Scientist: The target is a type II toxin-antitoxin system RelE/ParE family toxin: MKKLCTKWFKKWAEKALIKRSHLIEAIDNIEKGLSVADLGNNLFKIRVKRSGQGKRSGFRTIVAYRKEDRAIFLYGFGKNEKSNIEKAELHYLKKLGNDLLAIDVQQLEGFLEKQILFDLEVLK

The starting nanobody, numbered sequentially along its chain, is: QVQLVESGGGLVQPGRSLRLSCAASGYTLSDSAMAWYRQAPGKQRELVASILSVGLILYADSVKGRFTISRDNGKNTVYLQMNSLKPEDTAVYYCNVILEDYWGQGTQVTVSS

Predicted structure:
Amino acid sequence: MKKLCTKWFKKWAEKALIKRSHLIEAIDNIEKGLSVADLGNNLFKIRVKRSGQGKRSGFRTIVAYRKEDRAIFLYGFGKNEKSNIEKAELHYLKKLGNDLLAIDVQQLEGFLEKQILFDLEVLK
Amino acid sequence: QVQLVESGGGLVQPGRSLRLSCAASGYTLSDSAMAWYRQAPGKQRELVASILSVGLILYADSVKGRFTISRDNGKNTVYLQMNSLKPEDTAVYYCNVILEDYWGQGTQVTVSS
């Protein structure tokens, strides 16, 4: 199982001070069916918890997920910024997610080498 | 029935150019994720270039700066422009529809030193 994110998501998550361990935990919750909304086309809206004060603060993230293969964080936002993703954004993310789930190992490794994708379990 | 037909291969001298075409019938290539692979004798098939449905493009390091992948949706065709060809580019080149895993029969490219 590859646990990945896009360059955009990596930058956003760093600004949001989201820990990698919380991203990995959120992927595990998809497999358990916890805190997950199915958006179609193997896209899921999932919550990522924020460390700290114990307030119900939440980031909502969009993940392309295929069981036993790969999970890719594509997008994220705070619940105080918007209640849900816009139609145009979702359309784009479905296309991007569909592509990233369909590429083979050589293509995936190429995207990692070009720093278009990042492995959440490997230090870079 | 779906067919992918590669064309444009041949025998060329080093430094010359070729343009490969992959034409589809029975399948619409518009906004499809497409790839070119190549296989030299005795070697594993390797990725050359890909173009995703969102327009994201990847090239193998060995061809970066020399090859260009593109498509013409009006002709239902994907292209690989191969410039500054080298003997190590000698292979059978295949086009592939990534999502459906459709493959063409391949076109031979031979670059003689």

All structures and effects here are computed, not measured.

With L58→V and L99→A, would the binder hold the target more firmly?

Colleague: No, it is predicted to hold about as firmly, so the starting design remains our reference, the best so far. In CDR2, the shorter valine keeps target G110 and F111 but gives up Q107 and K114. Binder position 99, in CDR3, only grazes target N98 and A102 either way. Framework R45 also loses its backbone hydrogen bond to target Q106, without evident net cost.

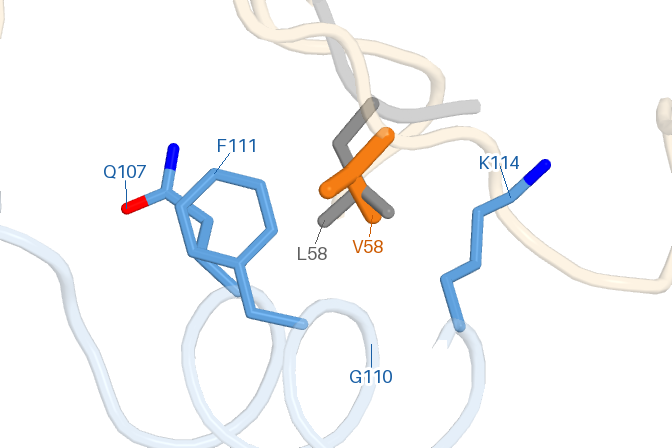
L58→V beside target Q107, G110, F111 and K114, with the old side chain gray, the new one orange and target residues blue. Throughout, dashed lines are the polar contacts of just the one model drawn; the description keeps to bonds found in a majority of the models.

Scientist: How would a mutant carrying S50→A, L52→N and L56→F fare?

Colleague: Likely worse than the reference. All three are in CDR2, where L52 rests against target D99 and F111, S50 brushes Q107, and L56 brushes F111 and I116. The mutant cannot be placed reliably, so its contacts are unknown, but polar asparagine may be a poor partner for the F111 ring.

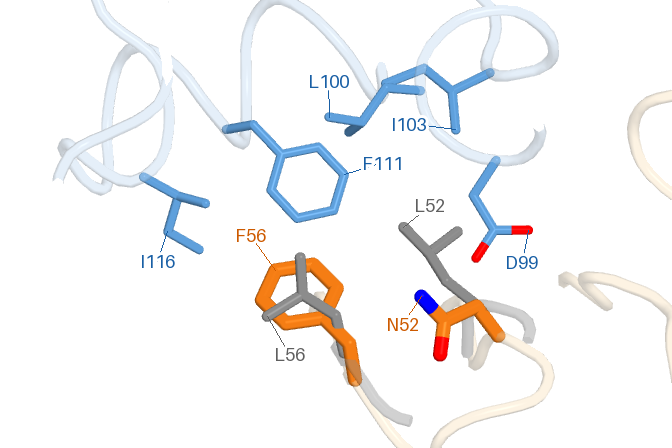
L52→N and L56→F, overlaid on the reference pose near target D99, F111 and I116.

Scientist: Would S50→Q, S53→T and L56→R make binding worse or better?

Colleague: Worse, by prediction, again without a dependable pose. In the reference, CDR2's S53 makes both backbone and side-chain hydrogen bonds to target D99. Threonine's extra methyl might disturb them, or arginine might sit badly beside hydrophobic target F111 and I116.

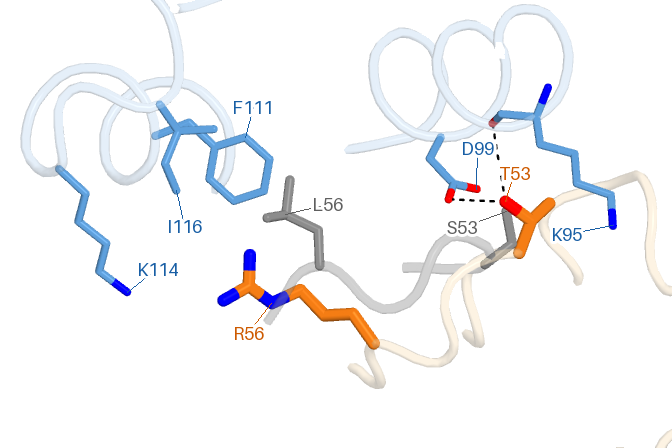
S53→T and L56→R near target D99, F111 and I116.

Scientist: True or false: with L99→V and E100→P, the binder no longer matches the reference.

Colleague: False; it is predicted to bind better, and both mutations are kept. In CDR3, V99 settles against target A102, which leucine only skimmed. Binder position 100 has no lasting contact before or after, though proline may stiffen the loop. Either could be responsible.

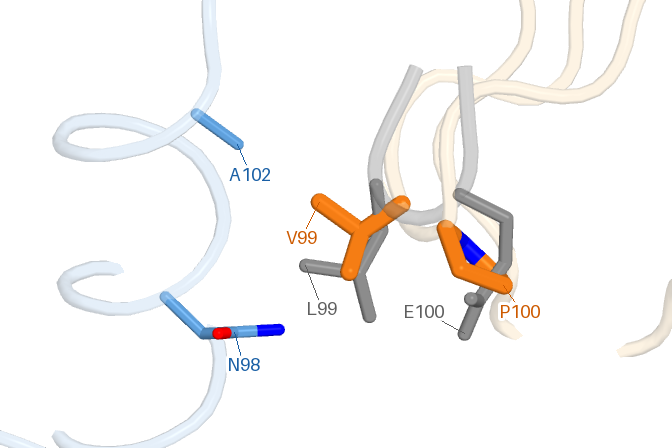
L99→V and E100→P with target N98 and A102.

Scientist: S30→N with L56→I: gain, loss or wash?

Colleague: A large predicted gain, making this the reference. Binder L56 lies against target I116, whereas I56 engages both I116 and F111, so its branching may fit this hydrophobic patch better. Position 30 in CDR1 makes no steady contact in either model, but its contribution cannot be separated out.

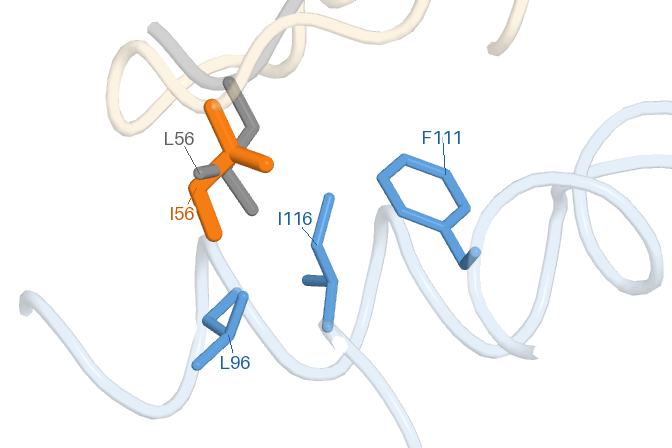
L56→I beside target L96, F111 and I116.

Scientist: What's the likely effect of S53→F, Y59→Q and I98→M?

Colleague: Likely a large loss in binding, and no trustworthy pose emerges. Phenylalanine removes the hydroxyl that bonds to target D99, a plausible cause. However, CDR3's I98 also rests on target A102, and CDR2's Y59 lightly touches target K114, so the blame may be shared.

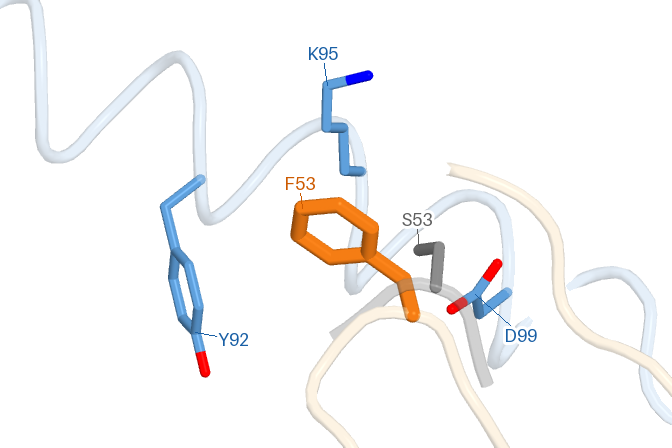
S53→F near target Y92, K95 and D99.

Scientist: Would A33→R and L52→H give a firmer hold?

Colleague: No, a far weaker one is predicted, with the binder's placement uncertain. CDR1's A33 sits at the edge of target D99. Arginine could complement that charge but may lack room, while histidine puts a polar ring where leucine meets target D99 and F111.

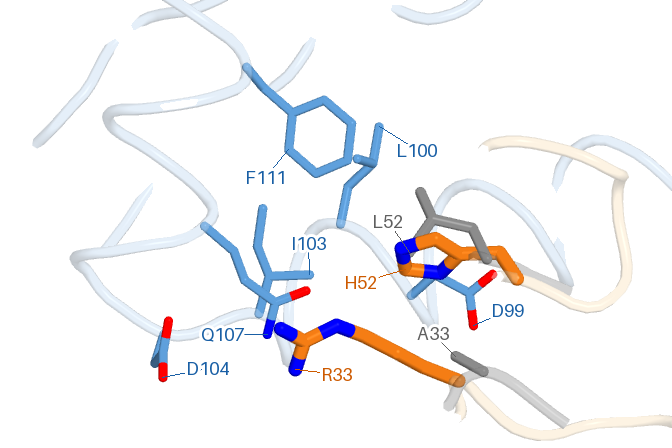
A33→R and L52→H, overlaid on the reference pose near target D99, I103 and F111.

Scientist: Were the binder to carry S53→H and L58→E, how would it fare?

Colleague: Likely far worse than the reference. The new contacts are unresolved, but the serine hydroxyl serving target D99 is gone. Glutamate also brings charge to where leucine covers target Q107, G110 and F111, and burying a charge is usually costly.

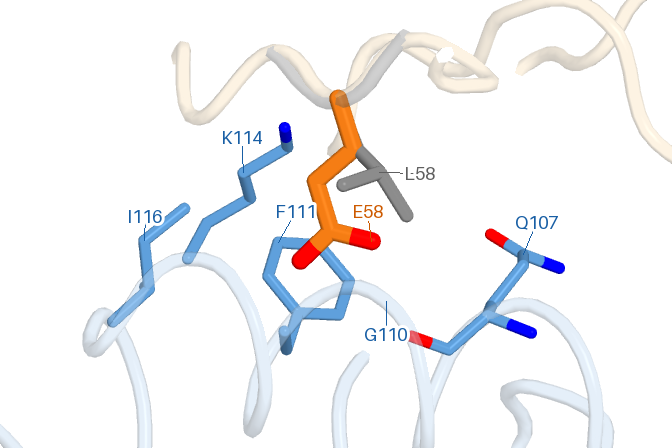
L58→E, overlaid on the reference pose near target Q107, G110 and F111.

Scientist: Would L52→H, I98→Y and V99→M make it worse or better?

Colleague: Much worse, in the prediction, with no settled pose. Histidine again replaces the leucine against target D99 and F111. In CDR3, I98 contacts target A102 and V99 just reaches N98 and A102, so larger residues might crowd that helix.

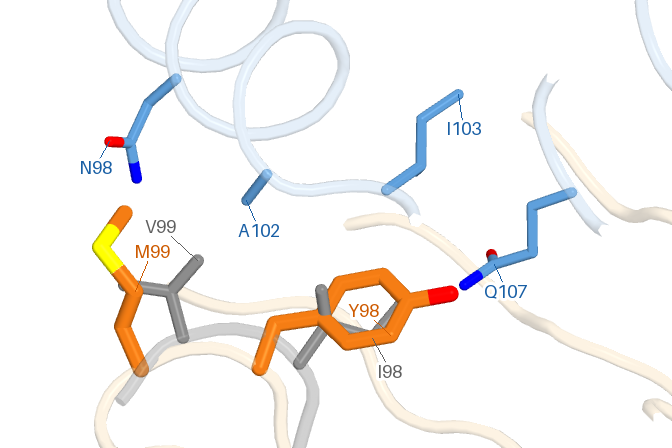
I98→Y and V99→M, overlaid on the reference pose near target N98, A102 and I103.

Scientist: True or false: S53→D with L58→W binds less well than the reference.

Colleague: True, it is expected to bind far less well. With no reliable pose, I can only infer why: aspartate may repel target D99, serine's former partner, and tryptophan may be too bulky for leucine's place on target Q107, G110 and F111.

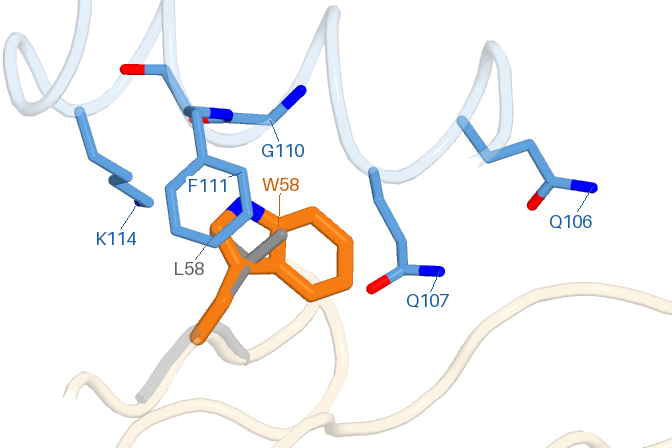
L58→W, overlaid on the reference pose near target Q107, G110 and F111.

Scientist: Quick check on A33→G, I57→V and P100→N: gain, loss or wash?

Colleague: A predicted gain, and all three enter the reference. G33 forms a backbone hydrogen bond to target D99, which alanine merely grazed; perhaps losing the methyl allows a closer approach. CDR2's V57 brushes target F111 as well as I116, while binder position 100 still has no steady contact. Binder I98 gains packing against target I103, and V99 against N98 and D99, though binder D31 loses a salt bridge to target K95. No single mutation can take the credit.

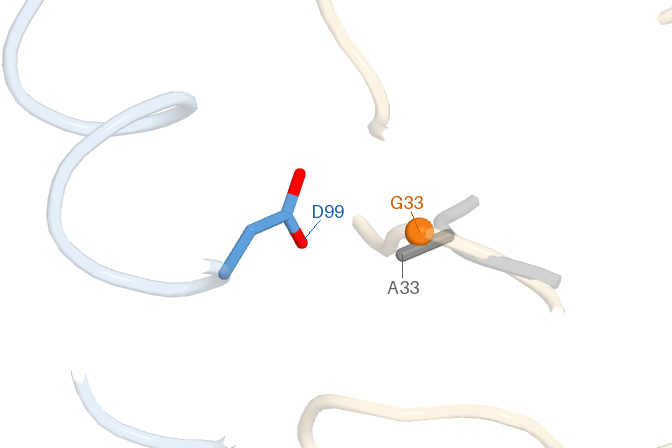
A33→G beside target D99.

Scientist: What should we expect from S32→N, L58→M and V99→T?

Colleague: Likely a large loss. Methionine reaches target K114 and I116 but leaves Q107, and threonine shifts from target N98 and D99 to A102. CDR1's position 32 skims target D99 either way. Despite some new contacts elsewhere, binder Y37 loses its hydrogen bond to target Q107 and I56 comes off F111, suggesting that the changes unsettle their neighbours.

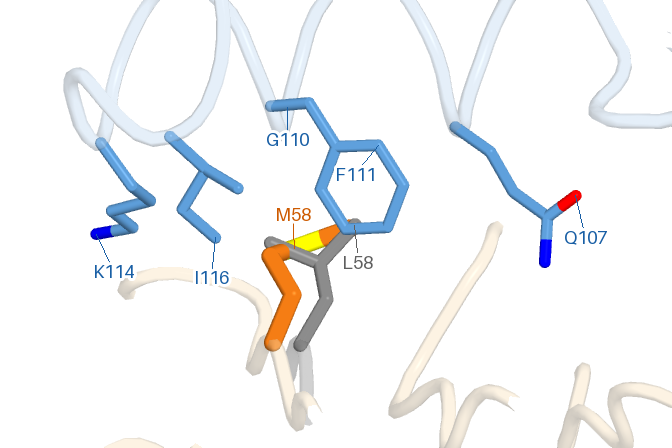
L58→M among target Q107, G110, F111, K114 and I116.

Scientist: With S53→W and V54→S, would it hold on more firmly?

Colleague: No, far less firmly, as modelled. Tryptophan adds packing against target Y92 and keeps the backbone bond to D99, but the side-chain bond disappears. Next door, serine hardly reaches target Y92 and L96, which valine covered. The restored bridge from binder D31 to target K95 apparently cannot compensate.

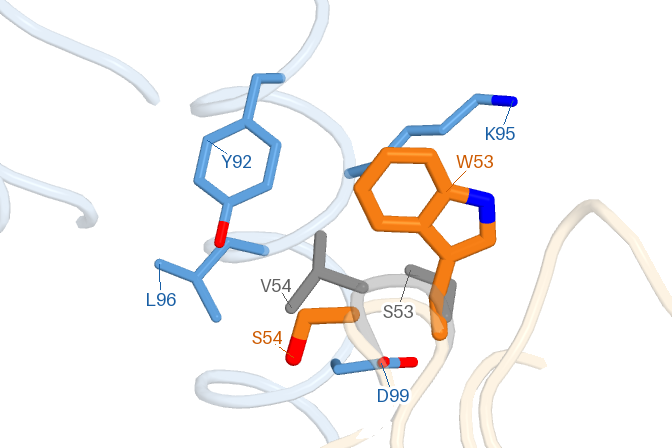
S53→W and V54→S near target Y92, K95, L96 and D99.

Scientist: How would L52→T with Y59→G compare with the reference?

Colleague: Likely worse. The shorter threonine keeps target D99 but loses F111, while binder position 59 still only brushes target K114. Binder I56 also loses F111, and V99 loses target D99. Thinner coverage of the aromatic ring is a plausible cause, though glycine could also loosen the backbone.

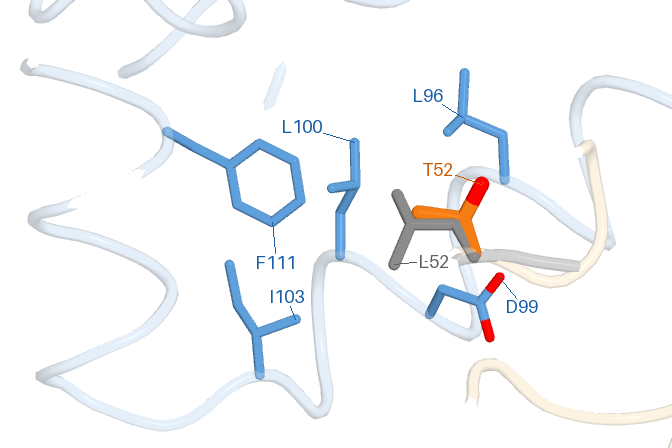
L52→T beside target D99, I103 and F111.

Scientist: Hypothetically, are S50→G, L52→I and V54→I worse for binding or better?

Colleague: Far worse, by prediction, with no convincing placement. Glycine removes the hydroxyl of S50, which in this reference bonds to target Q107. Both isoleucines preserve hydrophobicity, so any harm from them probably reflects shape, where L52 meets target F111 and V54 meets Y92 and L96.

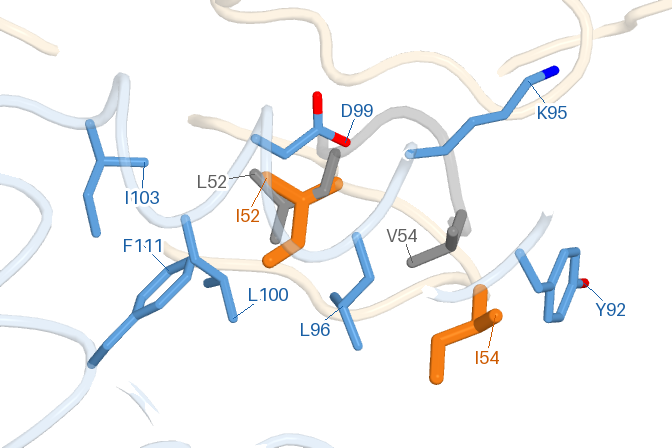
L52→I and V54→I near target Y92, L96, D99 and F111.

Scientist: True or false: G33→N with Y59→F falls short of the reference.

Colleague: True, its computed binding is much weaker. N33 loses glycine's backbone bond to target D99, again suggesting limited room, while F59 grazes target K114 as tyrosine did. Binder V54 gains a backbone bond to D99, but framework Y37 and R45 lose their bonds to target Q107 and Q106, and I98 leaves A102.

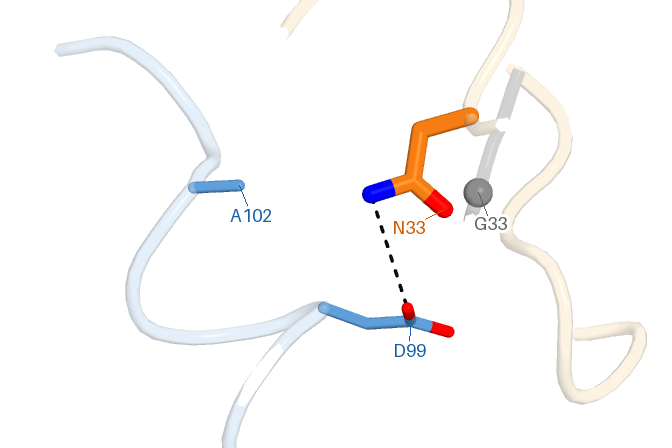
G33→N beside target D99 and A102.

Scientist: L58→Y and I98→E: gain, loss or wash?

Colleague: A large predicted loss. Tyrosine trades target Q107 for K114. Glutamate hydrogen-bonds to target Q107, but leaves A102 and puts charge against hydrophobic I103, which may be costly. Among other shifts, binder G33 loses its bond to target D99, and I56 its contact with F111.

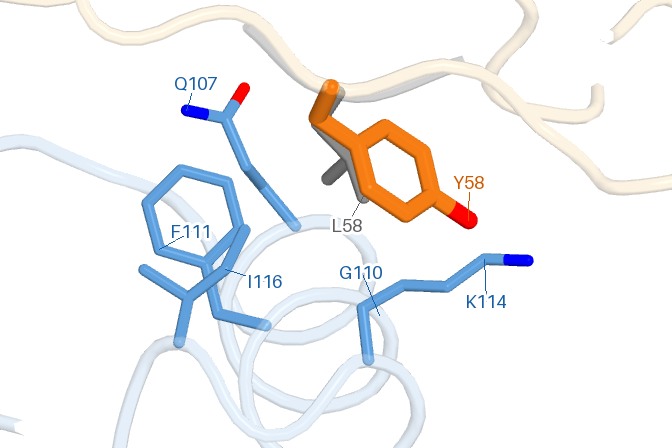
L58→Y near target Q107, G110, F111 and K114.

Scientist: What's the likely effect of S32→H and S53→N?

Colleague: Likely a large loss in binding. N53 keeps the packing against target K95 and the backbone bond to D99, but loses the side-chain bond, so polarity alone seems insufficient. H32 only skims target N98 and D99. Binder V99 also leaves target D99, although CDR3 picks up contacts with A102 and Q107.

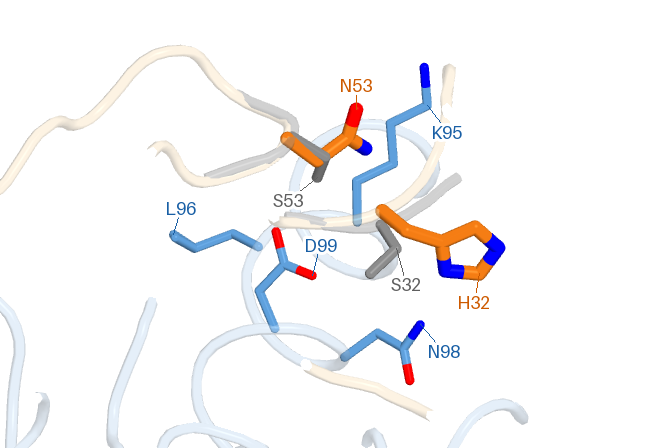
S32→H and S53→N near target K95, N98 and D99.

Scientist: Which design comes out best overall?

Colleague: The one carrying S30→N, A33→G, L56→I, I57→V, L99→V and E100→N. It is predicted to bind far better than the start, with a confidently modelled interface: QVQLVESGGGLVQPGRSLRLSCAASGYTLNDSGMAWYRQAPGKQRELVASILSVGIVLYADSVKGRFTISRDNGKNTVYLQMNSLKPEDTAVYYCNVIVNDYWGQGTQVTVSS

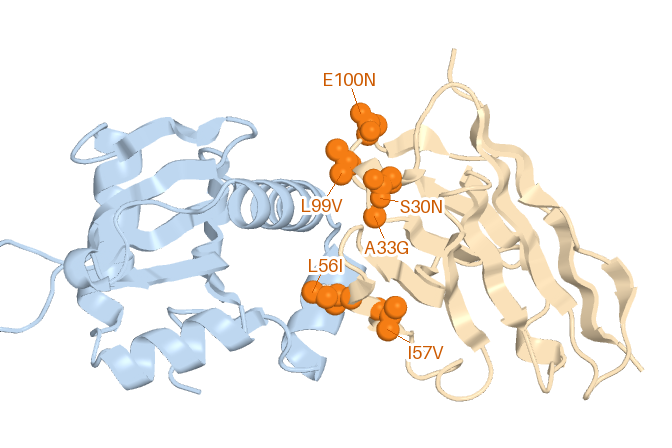
The final complex, with the target pale blue, the binder pale orange and side chains that differ from the start as orange spheres.

Scientist: So what does this target want from a binder?

Colleague: The predictions favor small hydrogen-bonding residues around target D99: glycine at binder position 33 and serine at 53. They favor aliphatic side chains nearby, with L52, I56 and L58 around target F111, V54 on Y92 and L96, I98 on A102 and I103, and V99 on N98 and D99.

Polar contacts complete the modelled interface. Binder Y37 and S50 bond to target Q107, Y37 also to D104, R45 and L47 to Q106, and N30 to K95. Binder D61 forms a salt bridge with target K114, although D61 lies near the like charge of target E113, as binder K64 does with K114.

Since the mutations come in groups, rules for single positions remain inferences. Still, the predictions favor keeping S53 and L52, whose every replacement appears in a poorer mutant. They also favor avoiding bulk at binder position 33, and long, aromatic or charged side chains at 56, 58 and 98.